Side-chain preferences of a minibinder against a YdhG-like protein

The target is a YdhG-like domain-containing protein from the Terrabacteria group. Its site combines strands with neighbouring loops, presenting aromatic side chains, exposed backbone and several basic residues. The binder is a helical protein of 67 residues. All structures and outcomes here are computed, so they forecast binding rather than measure it.

Target sequence: MFRYNADATAYIESRVSPQREICQALRELILGNFQHMVEEYKWRYPAYYYQRRRICLIGGFKHHANIELFYGAHLKDSKGQIAGLGKHTRHIKFTSLKEIDAPYLVDLVQQSITLSQTNPRR

Starting binder sequence: MPESIDEREARAAIERAYEELYRESGPPSLETVVARILREWGIDYDKDEEQVQEVYIAALDIYNDKQ

Folding the sequences together gives this model.
Amino acid sequence: MFRYNADATAYIESRVSPQREICQALRELILGNFQHMVEEYKWRYPAYYYQRRRICLIGGFKHHANIELFYGAHLKDSKGQIAGLGKHTRHIKFTSLKEIDAPYLVDLVQQSITLSQTNPRR
Amino acid sequence: MPESIDEREARAAIERAYEELYRESGPPSLETVVARILREWGIDYDKDEEQVQEVYIAALDIYNDKQ
């Protein structure tokens, strides 16, 4: 459960601050709140799978970090922070640790898990 | 110049590349289509990390619908 993927760890540790700390916080939030979530390294990013279905990935870039939600277009978004124009995958961007709202993100990840179980082709 | 890609144009380019590669060799892998788009658009795999992620995300959405 708290098995960090080695490549995902190397990716996160190679980011510049504050994106390194944001990515680490997002990773801890995802793995800490979802006991059966599996961390992999896919498409050059830490990616999170539940029951072999992809749920989200995270990235750290020059000016922000993000979470990409593979079910993002289909989630009930209580704070309206999900952005992007994707048919399915959408994202939230972070420029500081203070922007991480743990209860809000945990709810979005939980909804994603639920959708992944009832819509397996996604 | 732009730091992010146009999502609509990327989706169209990915669909076109998929169709062309399919005709040549059967269903292309995600990585093959992504590599072609990066080359066509002059996106540097190592330097343009956000644009690379955006291409992967657009391709994954399209491939999700082709199951």

The binder meets the site mainly through helix 3, with help from helix 1 and a loop. Each candidate is made from, and compared with, the best design so far, called the template. Replaced residues always belong to the binder, and the partners they touch belong to the target.

The first candidate combines p.Glu7Arg, p.Glu49Arg, p.Leu60Tyr and p.Gln67Leu. Glu7, in helix 1, hydrogen-bonds to the backbone of target Leu85. In helix 3, Glu49 forms a salt bridge with target Arg15 and Leu60 rests on Trp43, while the terminal Gln67 grazes Arg121. The candidate scores far below the starting design. Its pose shifts, and although Arg7 pairs with target Glu68 and Tyr60 gains contacts, Arg49 loses the salt bridge and lies near the like charge of target Arg44. Repulsion may contribute, but no replacement is isolated.

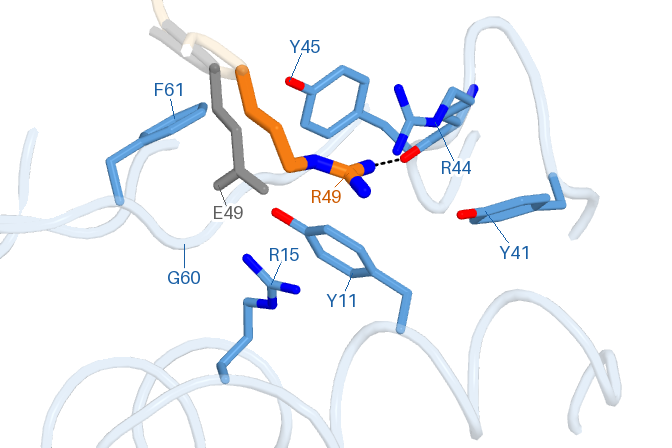
The p.Glu49Arg replacement near target Arg15, Arg44, Tyr45 and Phe61, with the old side chain gray, the new one orange and target residues blue. Here and below, any dashes link polar atoms that lie close in one sampled model; a bond that most other predictions lack is treated as absent in the text.

The next candidate carries p.Gln53His alone. Gln53, in helix 3, lies against target Tyr45 and Phe61 and hydrogen-bonds to Asn66. This design is predicted to bind better and becomes the template. His53 keeps those contacts and adds packing and a hydrogen bond with target Glu68. A flat ring with polar nitrogens plausibly suits this meeting of aromatic and polar residues, enough to outweigh losses nearby, including the salt bridge from binder Glu50 to target Lys93.

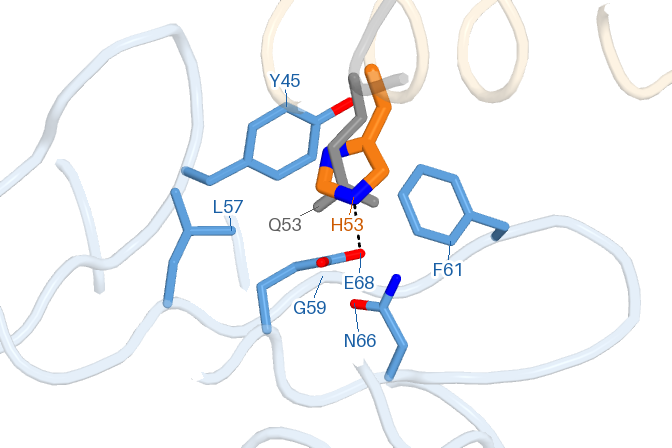
The p.Gln53His replacement among target Tyr45, Phe61, Asn66 and Glu68.

With p.Glu50Asp, a helix 3 residue that packs against target Phe61 is shortened but keeps its charge. The result is expected to be a much weaker binder. Asp50 still touches Phe61, so the contacts do not explain the loss. Shorter reach or aspartate's lower helix propensity may matter.

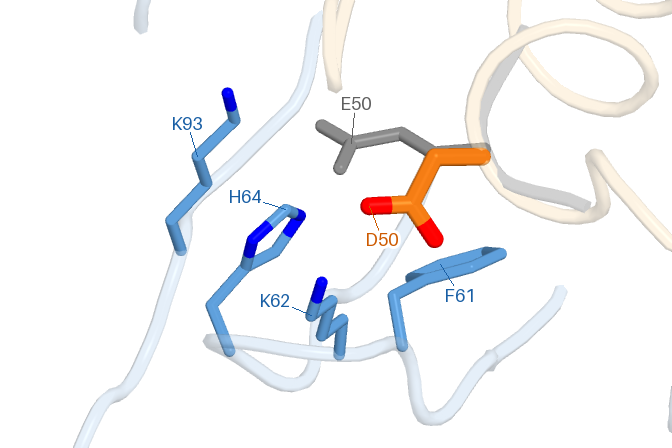
The p.Glu50Asp replacement beside target Phe61, His64 and Lys93.

Another candidate, p.Glu50Ile, puts a branched hydrocarbon in place of the same glutamate against target Phe61. It scores far below the template. The pose moves, and Ile50 leaves Phe61 and only brushes target Arg54. Since neither charge nor hydrophobicity suffices, this position seems to need glutamate's particular combination of length, shape and polarity.

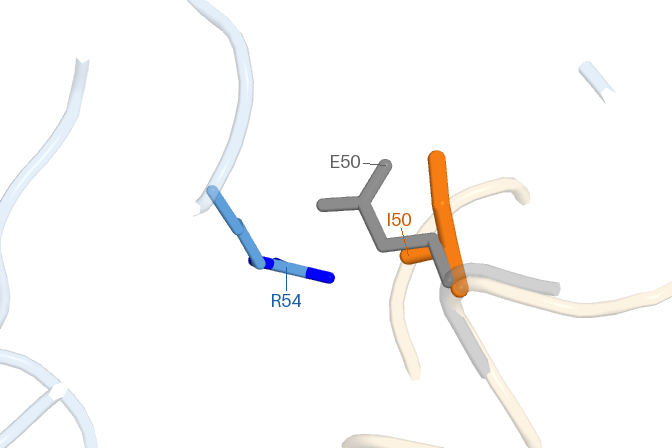
The p.Glu50Ile replacement near target Arg54, with the old binder laid onto the new pose.

The following candidate joins p.Pro27Leu, p.Lys47Asp, p.Leu60Asp and p.Asn64Asp. Pro27 and Lys47 sit in loops without steady target contact. In helix 3, Leu60 packs on target Trp43 and hydrogen-bonds through its backbone to Arg54, while Asn64 touches His88. The candidate scores above the template and takes its place, carrying all four replacements forward. Asp60 retains Trp43 and forms salt bridges with target Arg54 and Arg122, and Asp64 pairs with Arg121 and Arg122. The loop residues remain out of contact. Matching carboxylates to this arginine cluster is the likely benefit, though the credit cannot be divided among the replacements.

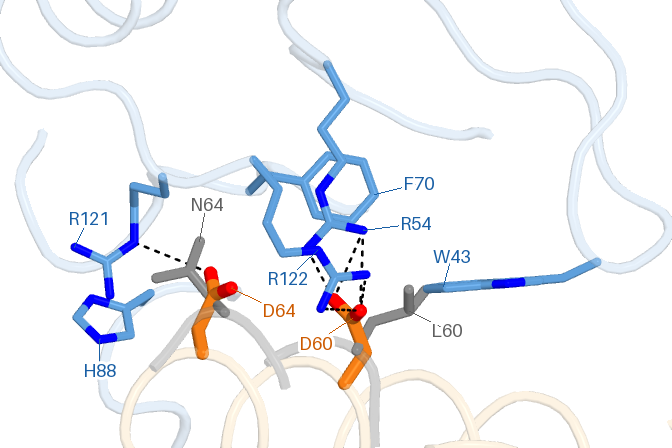
The p.Leu60Asp and p.Asn64Asp replacements near target Trp43, Arg54, Arg121 and Arg122.

Next come p.Pro2Asn, p.Glu15Asn, p.Glu49Asn and p.Ile57Met. Pro2 has no steady partner, and Glu15 in helix 1 grazes target Lys87. Glu49 pairs with target Arg15, and Ile57 in helix 3 packs against Trp43, Glu68 and Thr89. Binding is predicted to be much worse. Asn2 and Asn15 have no lasting contact, Asn49 loses the salt bridge, and Met57 keeps only Glu68. Neutralising position 49 could be costly, although binder Asp48 takes over the pairing with target Arg15, leaving the cause uncertain.

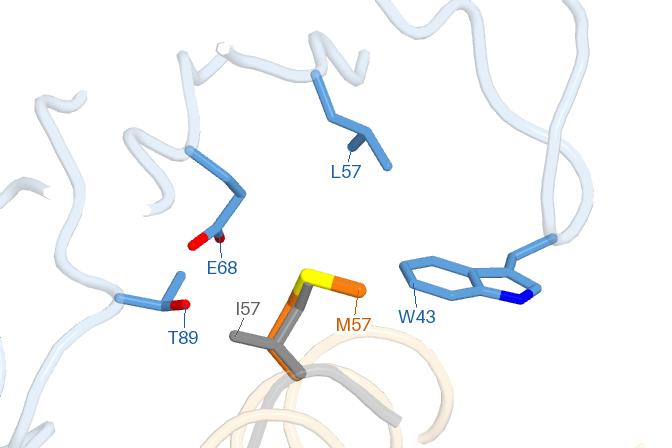
The p.Ile57Met replacement beside target Trp43, Leu57, Glu68 and Thr89.

The replacements p.Glu15Trp, p.Glu50Ile, p.Asp61Gln and p.Asp64Tyr are then tried together. Glu15 skims target Lys87, Glu50 contacts Phe61 and now hydrogen-bonds to His64, and Asp64 pairs with Arg121 and Arg122. Asp61, in helix 3, hydrogen-bonds to the backbone of target Lys87, His88 and Thr89. This candidate scores far below the template. No reliable pose emerges, so its contacts cannot be read. It strips four acids from a binder facing a basic site, and includes Ile50, which was already damaging alone.

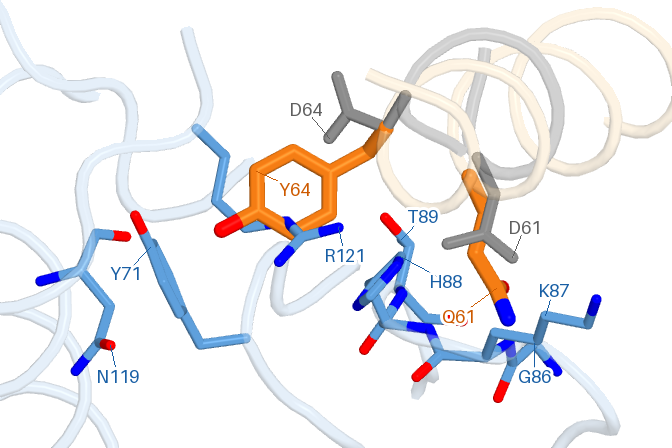
The p.Asp61Gln and p.Asp64Tyr replacements near target Lys87, His88, Thr89 and Arg121, laid onto the template's pose.

One candidate isolates p.Ile57Met, at the residue packed against target Trp43, Glu68 and Thr89. Predicted binding is about the same, and the template is kept. Met57 holds Trp43 and Glu68 but gives up Thr89. A flexible hydrophobic chain apparently fills this space adequately, which suggests that the earlier loss involving Met57 came from its companions or their combination.

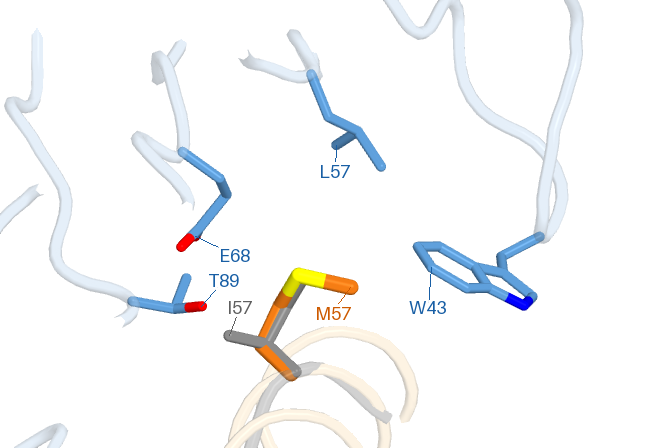
The lone p.Ile57Met replacement with target Trp43, Leu57, Glu68 and Thr89.

At the binder's amino terminus, p.Met1Arg alters a residue with no steady target contact. The candidate scores level with the template and is not adopted. Arg1 also finds no partner, so its charge is probably too remote to matter.

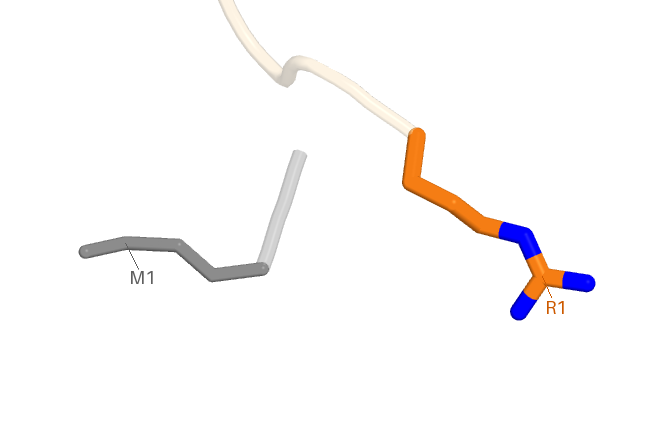
The p.Met1Arg replacement, with no target residue close enough to draw.

The single replacement p.Asp61Ser concerns the aspartate that nestles against the target loop from Gly86 to Thr89 and bonds to its backbone. A much weaker binder is expected. Ser61 loses those hydrogen bonds and scarcely reaches target Lys87, while binder Arg11 loses its contact with target Leu85. A carboxylate can accept hydrogen bonds from successive backbone amides, an arrangement that a short, neutral hydroxyl probably cannot reproduce.

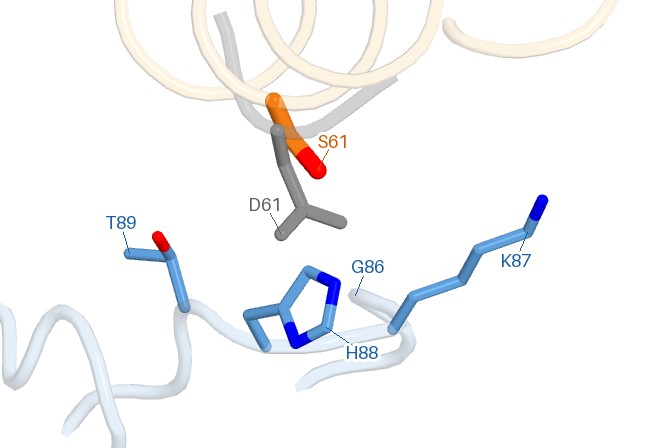
The p.Asp61Ser replacement at target Gly86, Lys87, His88 and Thr89.

A further candidate carries p.Glu7Phe, p.Glu49Asp, p.Asp60Met and p.Asp64Glu. Glu7 bonds to the backbone of target Leu85, Glu49 pairs with Arg15, Asp60 with Arg54 and Arg122, and Asp64 with Arg121 and Arg122. It is predicted to bind far worse. Asp49 and Glu64 still make salt bridges, but Phe7 and Met60 offer only packing, and binder His53 loses its hydrogen bond to target Asn66. Trading polar links for nonpolar contact may be the cost, though the replacements are not separated.

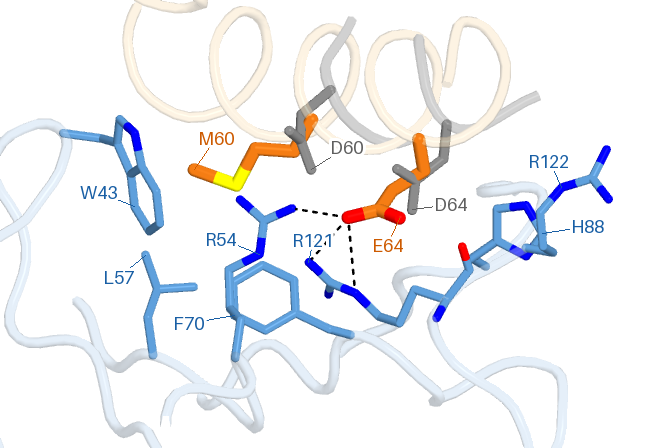
The p.Asp60Met and p.Asp64Glu replacements near target Trp43, Arg54, Phe70, Arg121 and Arg122.

In the next, p.Glu7Ser and p.Asp61Ser accompany p.Tyr45His and p.Tyr56Glu. Glu7 and Asp61 hold the target backbone between Leu85 and Thr89. Binder Tyr45, in a loop, packs and hydrogen-bonds with target Arg44, and Tyr56 in helix 3 lies on Trp43. The design scores far below the template. Its placement is too uncertain to assign contacts. Ser61 alone causes a large loss, so little can be inferred about either tyrosine.

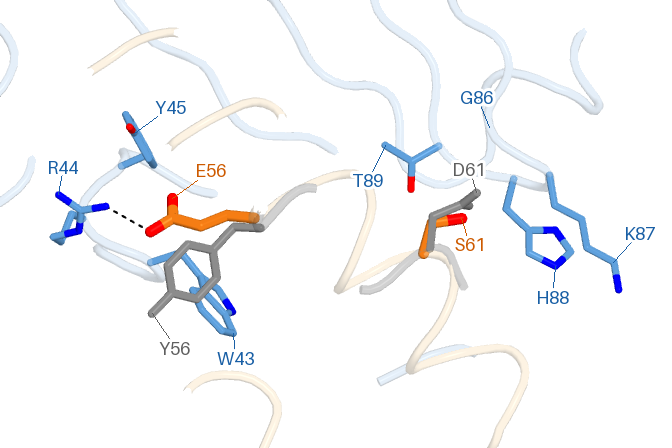
The p.Tyr56Glu and p.Asp61Ser replacements near target Trp43, Arg44 and the loop from Gly86 to Thr89.

The set p.Glu7Lys, p.Tyr45Ile, p.Glu49Trp and p.Asp61Ile changes residues that contact, respectively, target Leu85, Arg44, Arg15 and the loop around His88. Predicted binding is much worse. Again the pose is unresolved. Isoleucine has no side-chain acceptor for the loop's backbone, and removing three acids while adding a lysine probably suits the basic surface poorly.

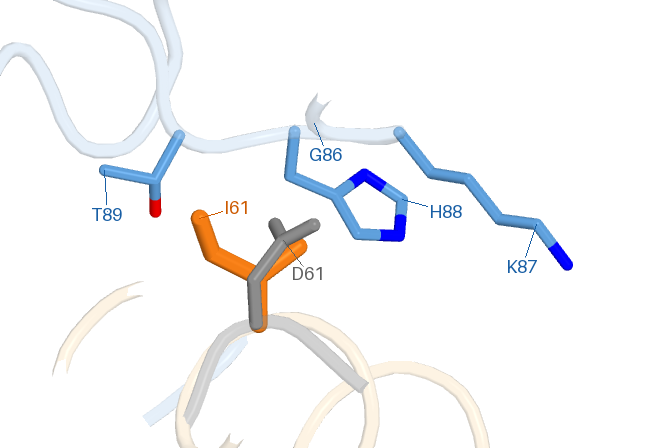
The p.Asp61Ile replacement by target Gly86, Lys87, His88 and Thr89, laid onto the template's pose.

Another combination is p.Arg8Ile, p.Glu15His, p.Glu50Leu and p.Asp60Lys. Arg8, in helix 1, packs on target Leu85, Glu15 grazes Lys87, Glu50 touches Phe61 and bonds to His64, and Asp60 pairs with Arg54 and Arg122. This candidate is expected to be a far weaker binder. Ile8 keeps Leu85, His15 has no steady partner, and Leu50 packs without the hydrogen bond. Lys60 still touches target Trp43 but brings positive charge close to Arg54. Both that repulsion and the loss of Glu50 are plausible causes.

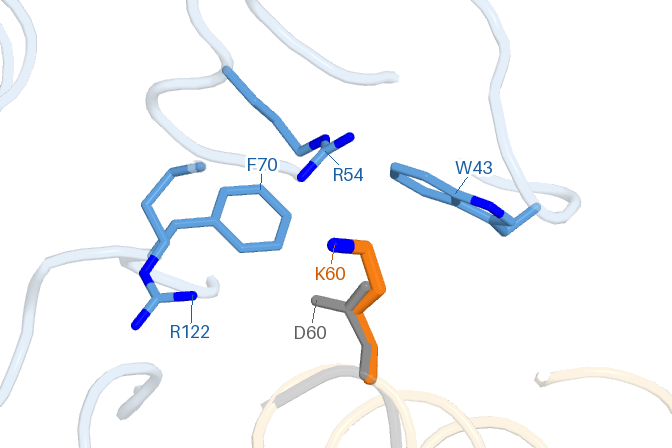
The p.Asp60Lys replacement among target Trp43, Arg54, Phe70 and Arg122.

The candidate with p.Glu7Asp, p.Glu15Trp, p.Glu49Asp and p.Asp60Arg shortens the acids that reach target Leu85 and Arg15, enlarges the residue skimming Lys87, and reverses the charge paired with Arg54 and Arg122. It scores far below the template. No dependable pose is found. Arg60 would face the target's arginines, so repulsion is a reasonable suspect, though the other replacements may share the responsibility.

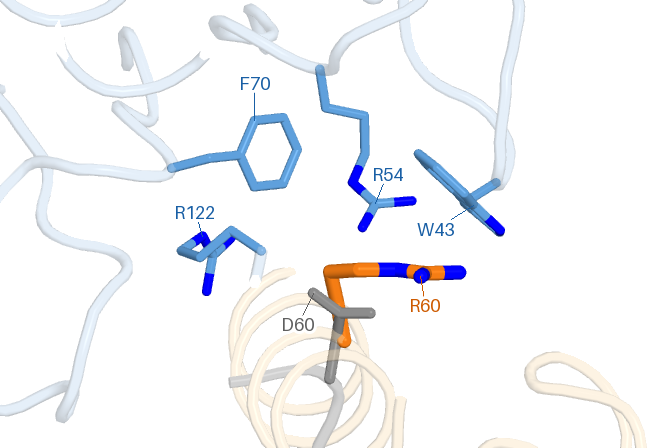
The p.Asp60Arg replacement near target Trp43, Arg54, Phe70 and Arg122.

Then p.Met1Gln, p.Arg8Ala, p.Glu50Asp and p.Ile57Phe are combined. Met1 has no steady partner, Arg8 touches target Leu85, Glu50 meets Phe61 and His64, and Ile57 packs on Trp43, Glu68 and Thr89. The design is predicted to bind much worse. Gln1 and Ala8 make no lasting contact, Asp50 keeps its partners, and Phe57 exchanges target Glu68 for Leu57 and Phe70. Binder Glu7 and Tyr45 lose hydrogen bonds involving backbone. Since Asp50 was damaging alone, the phenylalanine cannot be judged separately.

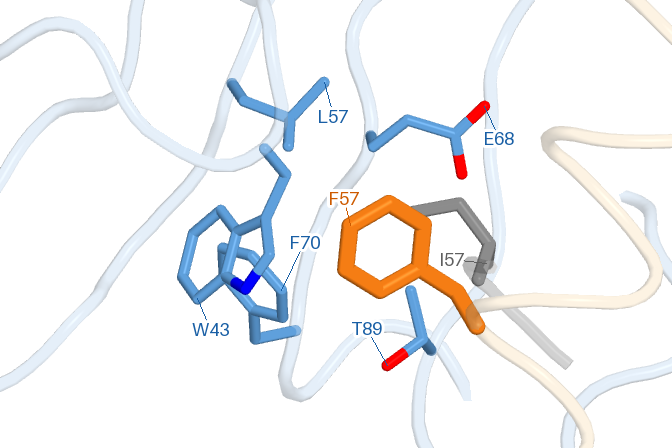
The p.Ile57Phe replacement among target Trp43, Leu57, Glu68, Phe70 and Thr89.

With p.Tyr22Arg, the change falls on a helix 1 residue lacking steady target contact. Expected binding is essentially unchanged, and the template stays. Arg22 is likewise out of contact, suggesting that added positive charge is tolerated away from the site.

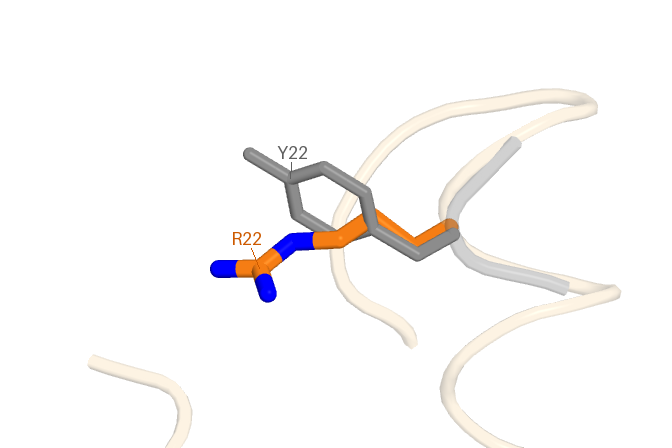
The p.Tyr22Arg replacement, with no target residue near enough to show.

The replacement p.Tyr63Ile removes a helix 3 ring that rests on target Arg122. This candidate scores about the same as the template, which is retained. Ile63 makes no steady contact, but binder Gln67 now packs on target Arg122 and binder Asp65 on target Lys87. The ring's contact appears dispensable, or is compensated.

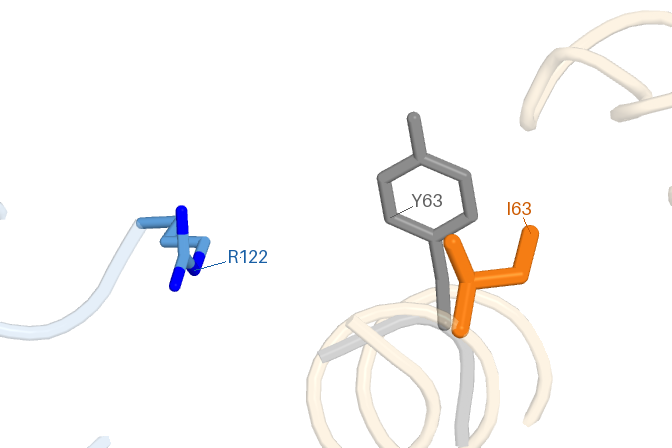
The p.Tyr63Ile replacement beside target Arg122.

The best design overall carries p.Pro27Leu, p.Lys47Asp, p.Gln53His, p.Leu60Asp and p.Asn64Asp. It is predicted to bind far better than the starting design, and its modelled interface is confident.

Final binder sequence: MPESIDEREARAAIERAYEELYRESGLPSLETVVARILREWGIDYDDDEEQVHEVYIAADDIYDDKQ

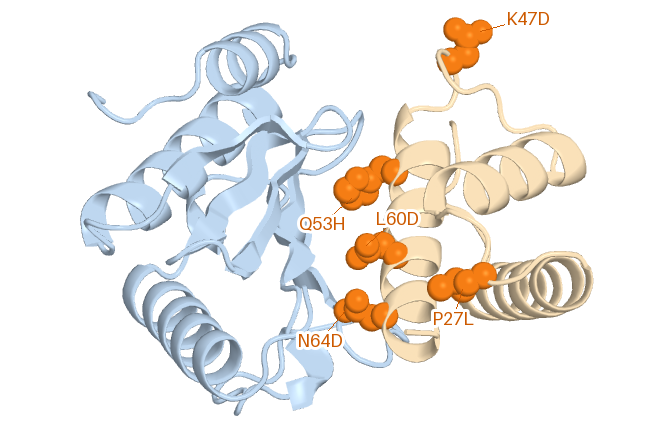
The final complex, with the target pale blue, the binder pale orange and side chains that differ from the start as orange spheres.

For this target, the predictions favor an acidic helix 3 with well-placed rings and hydrophobic packing. Single replacements give the firmest evidence, supporting aspartate at binder position 61 for the backbone of target Lys87 to Thr89, glutamate at 50 beside Phe61 and His64, and histidine at 53 to reach Asn66 and Glu68. Position 57 accepts isoleucine or methionine against target Trp43. Evidence from combined replacements favors aspartates at 60 and 64 facing target Arg54, Arg121 and Arg122, and keeping Glu49 for target Arg15, Glu7 for the Leu85 backbone, and binder Tyr45 and Tyr56 for target Arg44 and Trp43. Positions 1, 22 and 63 tolerate the replacements tried. The predictions argue against positive charge at 49 or 60, against shortening Glu50 or making it hydrophobic, and against giving up the carboxylate of Asp61.